The binder covered a largely helical surface of its target, a PaaI family thioesterase from Enterobacteriaceae, together with the neighbouring strands and loops and the start of the chain. Every structure and outcome here is a model's prediction, plausible but untested by experiment.

The target sequence was: MFSEHPDGSVCADYTANHRHQGYTGLLHGGMTSTLLDAAMTHCLFMQGVQALTAELTVRFISPVCTGDKLMVCARLLGQRRGIYLLEAWLTKGQQQTVARATAKFIVPSQDIALAHR

The starting design, a 65-residue minibinder, was: SPEPYVLSDEDKAEVKRIVEQNKRNPHGGFTEEFLRRYFKLARKNGGSKRAASAIMDQIFHELFQ

The binder's second helix lay against target Thr41, Phe45 and Leu52, and the loop before it crossed target Thr34 and Asp37. Its third helix ran from target Met46 past Phe2 to Tyr14. Each variant was made from the best design so far, called the template, and compared with it.

The first variant combined Phe30Arg, Leu35Ile and Arg36Met, and predicted affinity decreased. In the binder's loop, Phe30 had rested against target Thr34, Asp37 and Ala38, with a backbone hydrogen bond to Asp37. In helix 2, binder Leu35 had met target Thr41, Leu52 and Thr53, while Arg36 only grazed the surface. The variant could not be placed reliably. Putting a charge where an aromatic ring had packed is a plausible cause, but the edits were not separated.

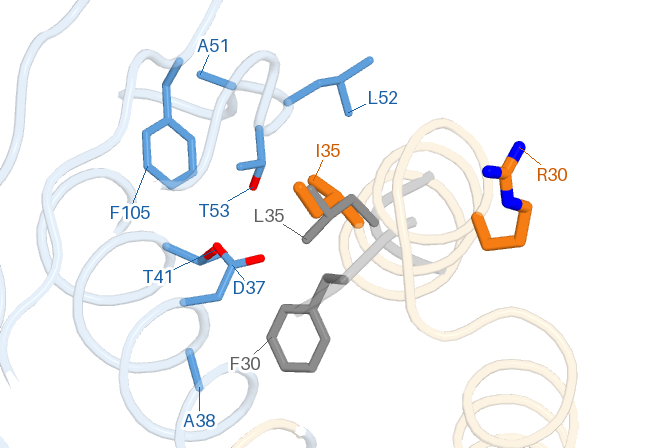
Phe30Arg and Leu35Ile are laid onto the template's pose near target Asp37, Ala38, Thr41 and Leu52, with old side chains gray, new ones orange and target residues blue. Only one of the repeated predictions is pictured each time, with dashes for its possible hydrogen bonds; the discussion ignores those that don't recur across predictions.

With Gly28Arg and Glu32Trp, predicted affinity decreased sharply. Binder Gly28 had brushed target Gly30, Ser33 and Thr34 from the loop, and Glu32 in helix 2 had leaned on target Leu52. No dependable binding geometry emerged. Both replacements are much bulkier, so either could have crowded the interface, and losing glycine may also have restricted the loop's shape.

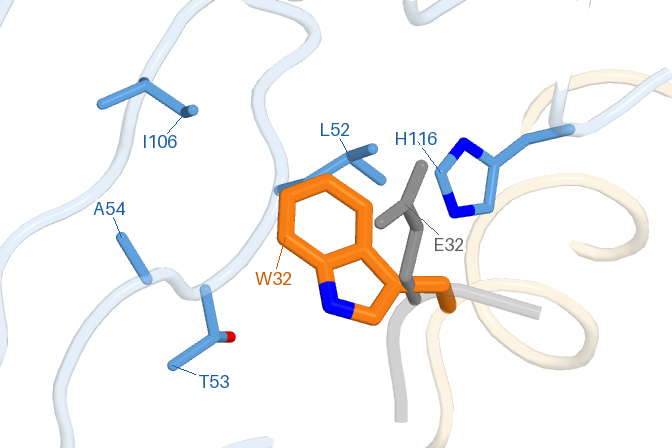
Glu32Trp is shown beside target Leu52, Thr53 and His116.

Pairing Phe39Gln with Phe64Tyr brought a large decrease in predicted affinity. Binder Phe39, in helix 2, had covered a patch formed by target Thr41, Phe45, Gln50, Ala51 and Leu52. At the end of helix 3, Phe64 had touched target His20 and Leu35. The new arrangement was uncertain, but both edits brought polar groups into nonpolar packing, where shedding water is costly without a good hydrogen-bond partner.

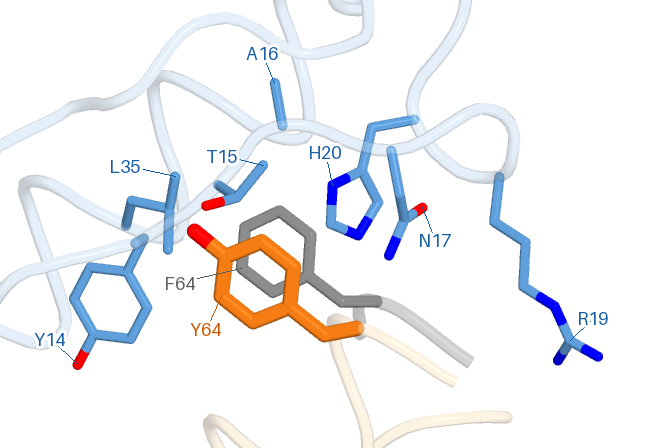
Phe64Tyr appears among target Tyr14, Asn17, His20 and Leu35.

Glu32Asp and Ala42Arg, both in helix 2, greatly decreased predicted affinity. Binder Glu32 had reached target Leu52, and Ala42 had sat against the ring of target Phe45. The model found no convincing fit for this variant. Aspartate has less reach than glutamate, and arginine may not fit where a methyl group sufficed, so either edit could have contributed.

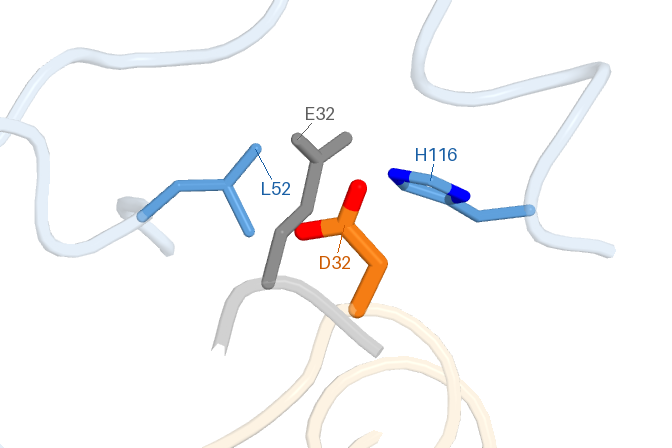
Glu32Asp is drawn with target Leu52 and His116.

Ser53Thr, alone in helix 3, increased predicted affinity. The serine had hardly reached target His42 and Met46, whereas threonine packed against His42. Along the same helix, Met56 gained contact with target His42, Phe60 reached target Val72, and Asp57 formed a hydrogen bond to the backbone of target Phe2. Binder Leu35 lost its contact with target Thr53. The extra methyl group probably filled a small gap and helped seat the helix. This variant became the template.

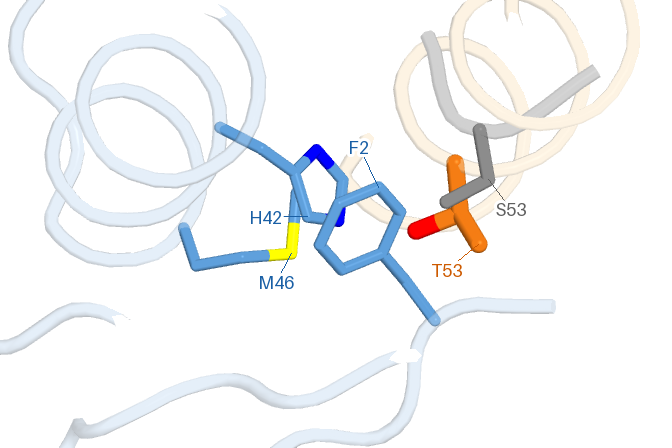
Ser53Thr is shown near target Phe2, His42 and Met46.

The combination of Phe39Val, Ala52Gly and Phe60Ile decreased predicted affinity steeply. Binder Phe39 and Ala52 had both contacted target Phe45, and Phe60 had occupied a hydrophobic pocket lined by target Phe2, Tyr14, Leu35, Ala38 and Val72. There was no trustworthy pose to inspect. All three edits removed nonpolar volume, and glycine also tends to destabilize helices, so the losses may have added up.

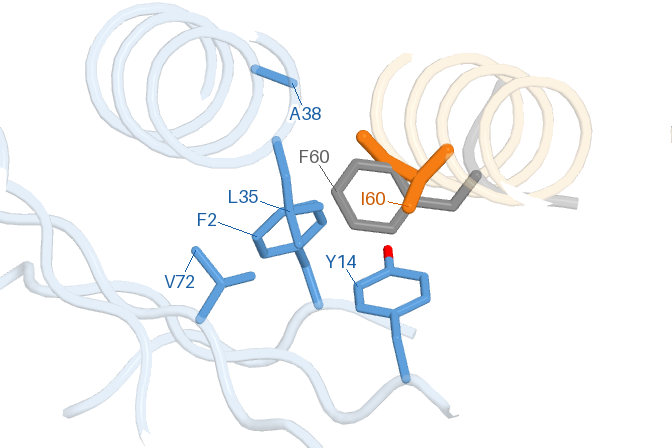
Phe60Ile is surrounded by target Phe2, Tyr14, Leu35, Ala38 and Val72.

With Phe64Leu, predicted affinity increased. In the template, the binder's ring had lain against target Tyr14, Met31 and Leu35. Leucine kept the Tyr14 contact and met target His20, to which its backbone also made a hydrogen bond. A smaller, still hydrophobic side chain may have let the end of helix 3 settle more comfortably. The edit was carried forward with Ser53Thr.

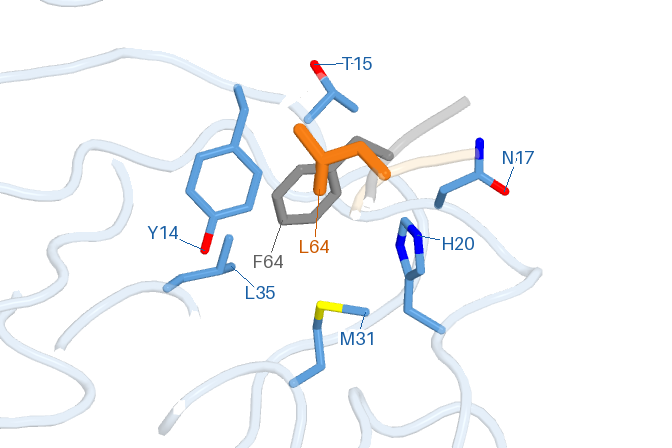
Phe64Leu appears with target Tyr14, His20, Met31 and Leu35.

Tyr38Gln produced a large decrease in predicted affinity. Binder Tyr38, in helix 2, had packed against target Thr41, and without it the binder's position became uncertain. That modest contact hardly explains so large an effect. The ring may also have supported the binder's own fold in a way that flexible, polar glutamine could not.

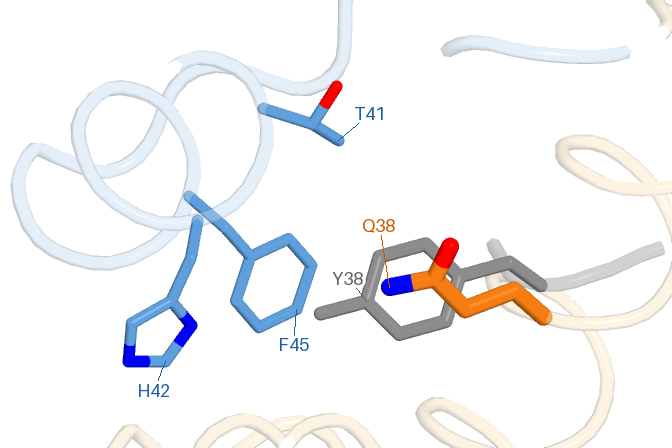
Tyr38Gln is drawn beside target Thr41, His42 and Phe45.

After Phe60Glu, predicted affinity decreased markedly. The binder's phenylalanine had contacted target Phe2, Leu35, Ala38 and Val72, but glutamate lay only against target Tyr14. A new hydrogen bond from the backbone of binder Leu64 to target Asn17 did not compensate. This single edit showed the importance of position 60, most likely because a carboxylate neither fills the hydrophobic pocket nor tolerates burial there.

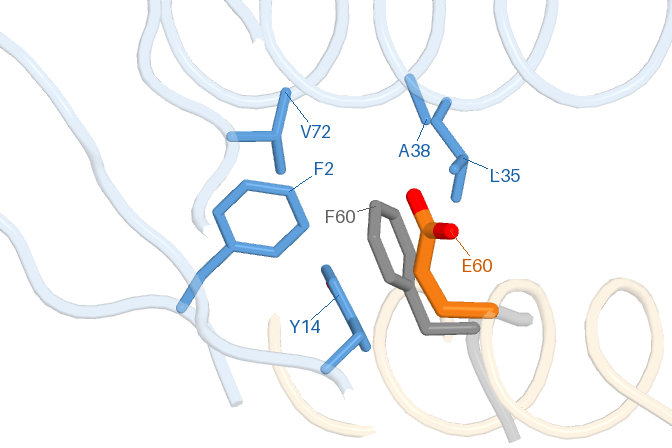
Phe60Glu is shown with target Phe2, Tyr14, Leu35, Ala38 and Val72.

Gly28Asn, Phe39Tyr and Asp57Leu together decreased predicted affinity substantially. Binder Asn28 found no stable partner, and neighbouring Gly29 lost its backbone hydrogen bond to target Thr34. Leu57 packed against target Met1 and Phe2 but gave up the aspartate's bond to the Phe2 backbone. Binder Tyr39 kept much of the old ring's packing, exchanged target Leu52 for Ile112 and hydrogen-bonded to the backbone of target Ala51, while binder Arg43 reached target Leu114. The lost bonds may have outweighed these gains, though no single edit can be blamed.

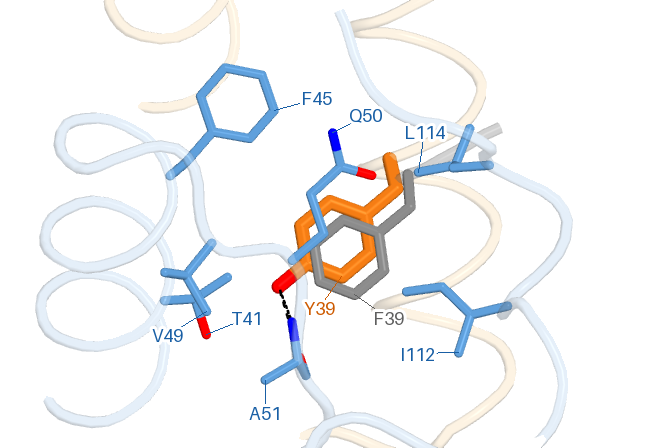
Phe39Tyr sits among target Thr41, Phe45, Gln50, Ala51 and Ile112.

Lys49Tyr led to a sharp decrease in predicted affinity. Early in helix 3, the binder's lysine had formed a salt bridge with target Glu4, packed against target Met46 and donated a hydrogen bond to that residue's backbone. The variant had no well-defined placement. Tyrosine lacks both the charge and the flexible reach of lysine, which probably explains the loss.

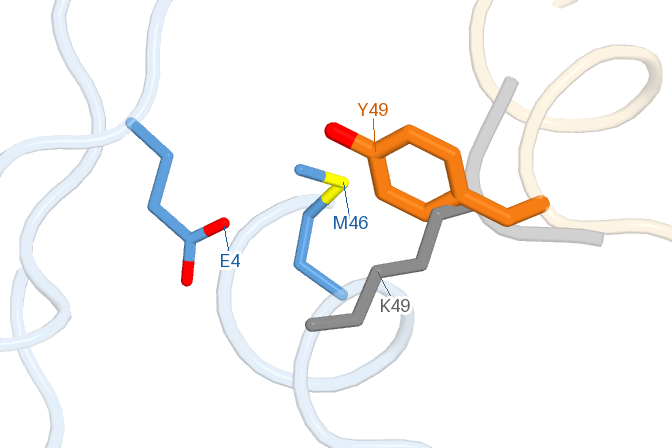
Lys49Tyr is drawn with target Glu4 and Met46.

When Gly29Gln and Phe34Leu were introduced, predicted affinity increased. Binder Gly29 had offered only a backbone hydrogen bond to target Thr34. Glutamine extended from the loop to a target strand, packing against Thr53 and Leu56 and hydrogen-bonding to the Thr53 backbone. Binder Arg43 gained a bond to target Gln50, while binder Thr53 and Met56 lost contact with target His42 and Thr41, respectively. Position 34 in helix 2 made no lasting target contact with either side chain. The glutamine is therefore the likelier contributor, although an effect of Leu34 within the binder cannot be excluded. Both edits entered the template.

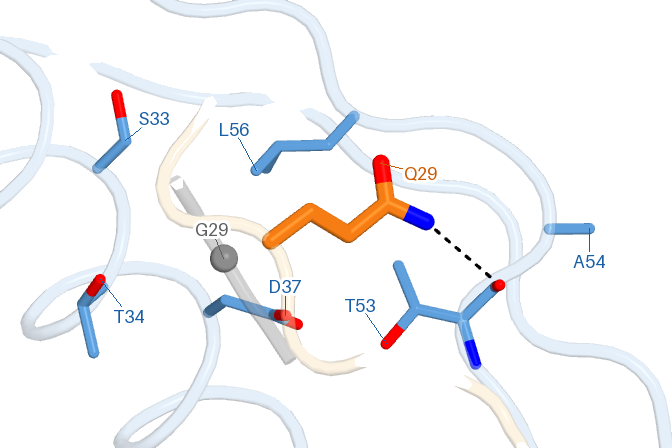
Gly29Gln is shown near target Thr34, Asp37, Thr53 and Leu56.

Leu64Tyr strongly decreased predicted affinity. The binder's leucine had by now been lying against target Tyr14 and Leu35. Tyrosine kept these, added target His20 and Met31, and made a backbone hydrogen bond to His20. Elsewhere, however, binder Phe60 lost target Tyr14, and Arg43 lost its bond to target Gln50. Since leucine had also outperformed phenylalanine here, an aromatic ring may disturb the neighbouring packing even as it touches more of the target.

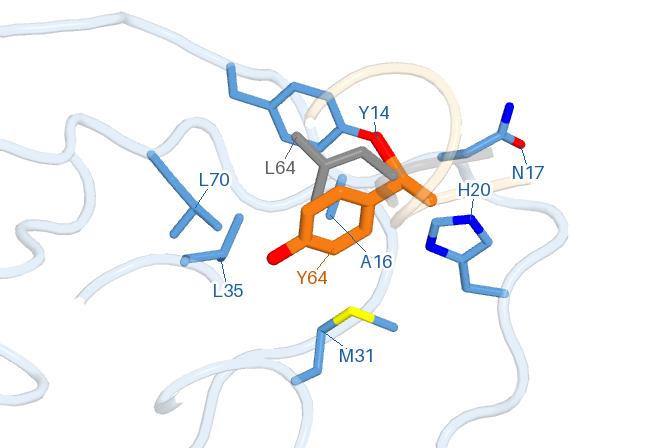
Leu64Tyr appears among target Tyr14, His20, Met31 and Leu35.

For Phe30Ile, Tyr38Arg and Met56Ile, the decrease in predicted affinity was large. Binder Phe30 had covered target Thr34 and Ala38, Tyr38 had met target Thr41, and Met56 had fitted between target Phe2, Ala38 and His42. The model could not settle on a complex. With two rings gone and a flexible methionine replaced by a branched side chain, packing along the target's helix may have failed in several places.

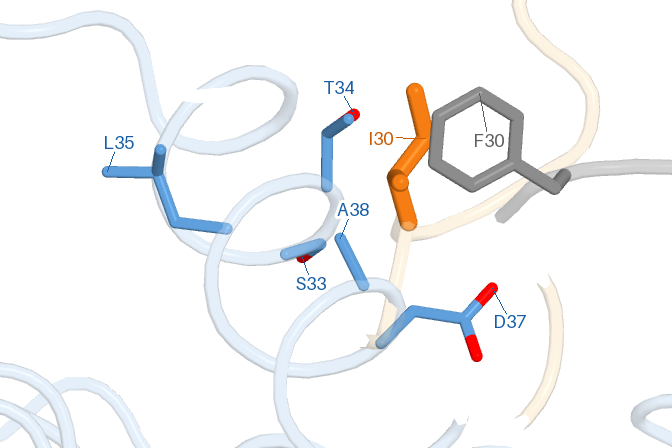
Phe30Ile is laid onto the template's pose beside target Thr34, Asp37 and Ala38.

Phe60Asp with Gln65Lys decreased predicted affinity by a wide margin. Binder Asp60 hydrogen-bonded to target Tyr14 and still touched target Leu35, but no longer reached Phe2, Ala38 or Val72. Binder Leu64 gained a backbone bond to target His18, while Arg36, Leu63 and Leu64 lost their respective contacts with target Leu52, Met31 and Leu35. The binder's terminal residue only skimmed the target before and after. As with glutamate, an acid in the hydrophobic pocket was the probable cause.

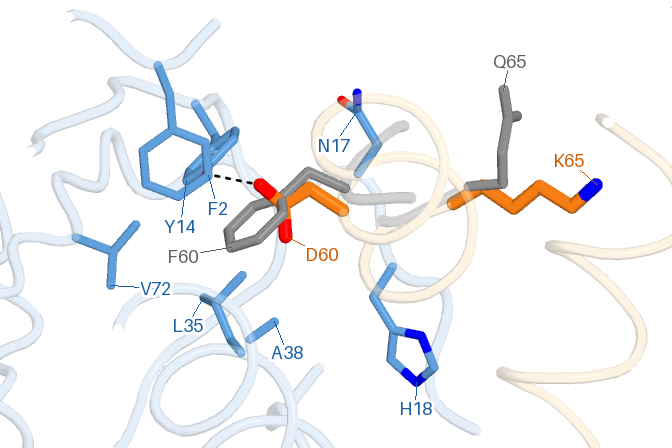
Phe60Asp and Gln65Lys are drawn with target Phe2, Tyr14, Asn17, His18 and Leu35.

Gln21Glu, Arg43Glu and His61Lys, one in each helix, increased predicted affinity. None of the new side chains held a steady contact with the target, and the bond from binder Arg43 to target Gln50 disappeared. Binder Thr53 gained contact with target Met1, while Asp57 lost its bond to the backbone of target Phe2. These contacts do not explain the gain, which might reflect surface charge or helix stability. All three edits were kept.

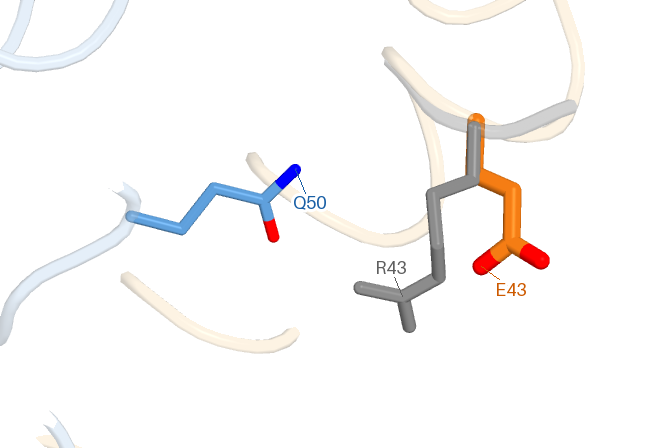
Arg43Glu is shown beside target Gln50.

That variant was the best overall, with a predicted affinity far above that of the starting design. It carried Gln21Glu, Gly29Gln, Phe34Leu, Arg43Glu, Ser53Thr, His61Lys and Phe64Leu.

Its sequence was: SPEPYVLSDEDKAEVKRIVEENKRNPHGQFTEELLRRYFKLAEKNGGSKRAATAIMDQIFKELLQ

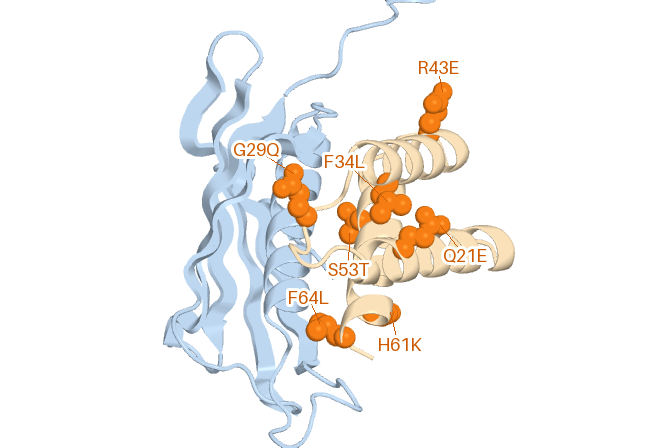
The whole final complex is shown with the target pale blue, the binder pale orange and the side chains that differ from the start as orange spheres.

Taken together, the predictions favored a binder with well-fitted hydrophobic side chains along the target's helix and specific polar contacts at the edges. Single edits gave the firmest evidence. They supported phenylalanine at binder position 60 for the pocket around target Phe2, Leu35 and Val72, tyrosine at 38 against target Thr41, and lysine at 49 for target Glu4 and Met46. They also favored threonine over serine at 53, and leucine over either aromatic residue tried at 64.

Combined edits suggested, less firmly, keeping phenylalanine at binder positions 30 and 39, methionine at 56, glycine at 28 and alanine at 42 and 52, with glutamine at 29 reaching the backbone of target Thr53. The changes to avoid, on these predictions, were acids in the hydrophobic pocket, loss of the lysine's salt bridge, polar replacements for the packed rings, and extra bulk where a smaller residue already fitted, even when that bulk added contacts.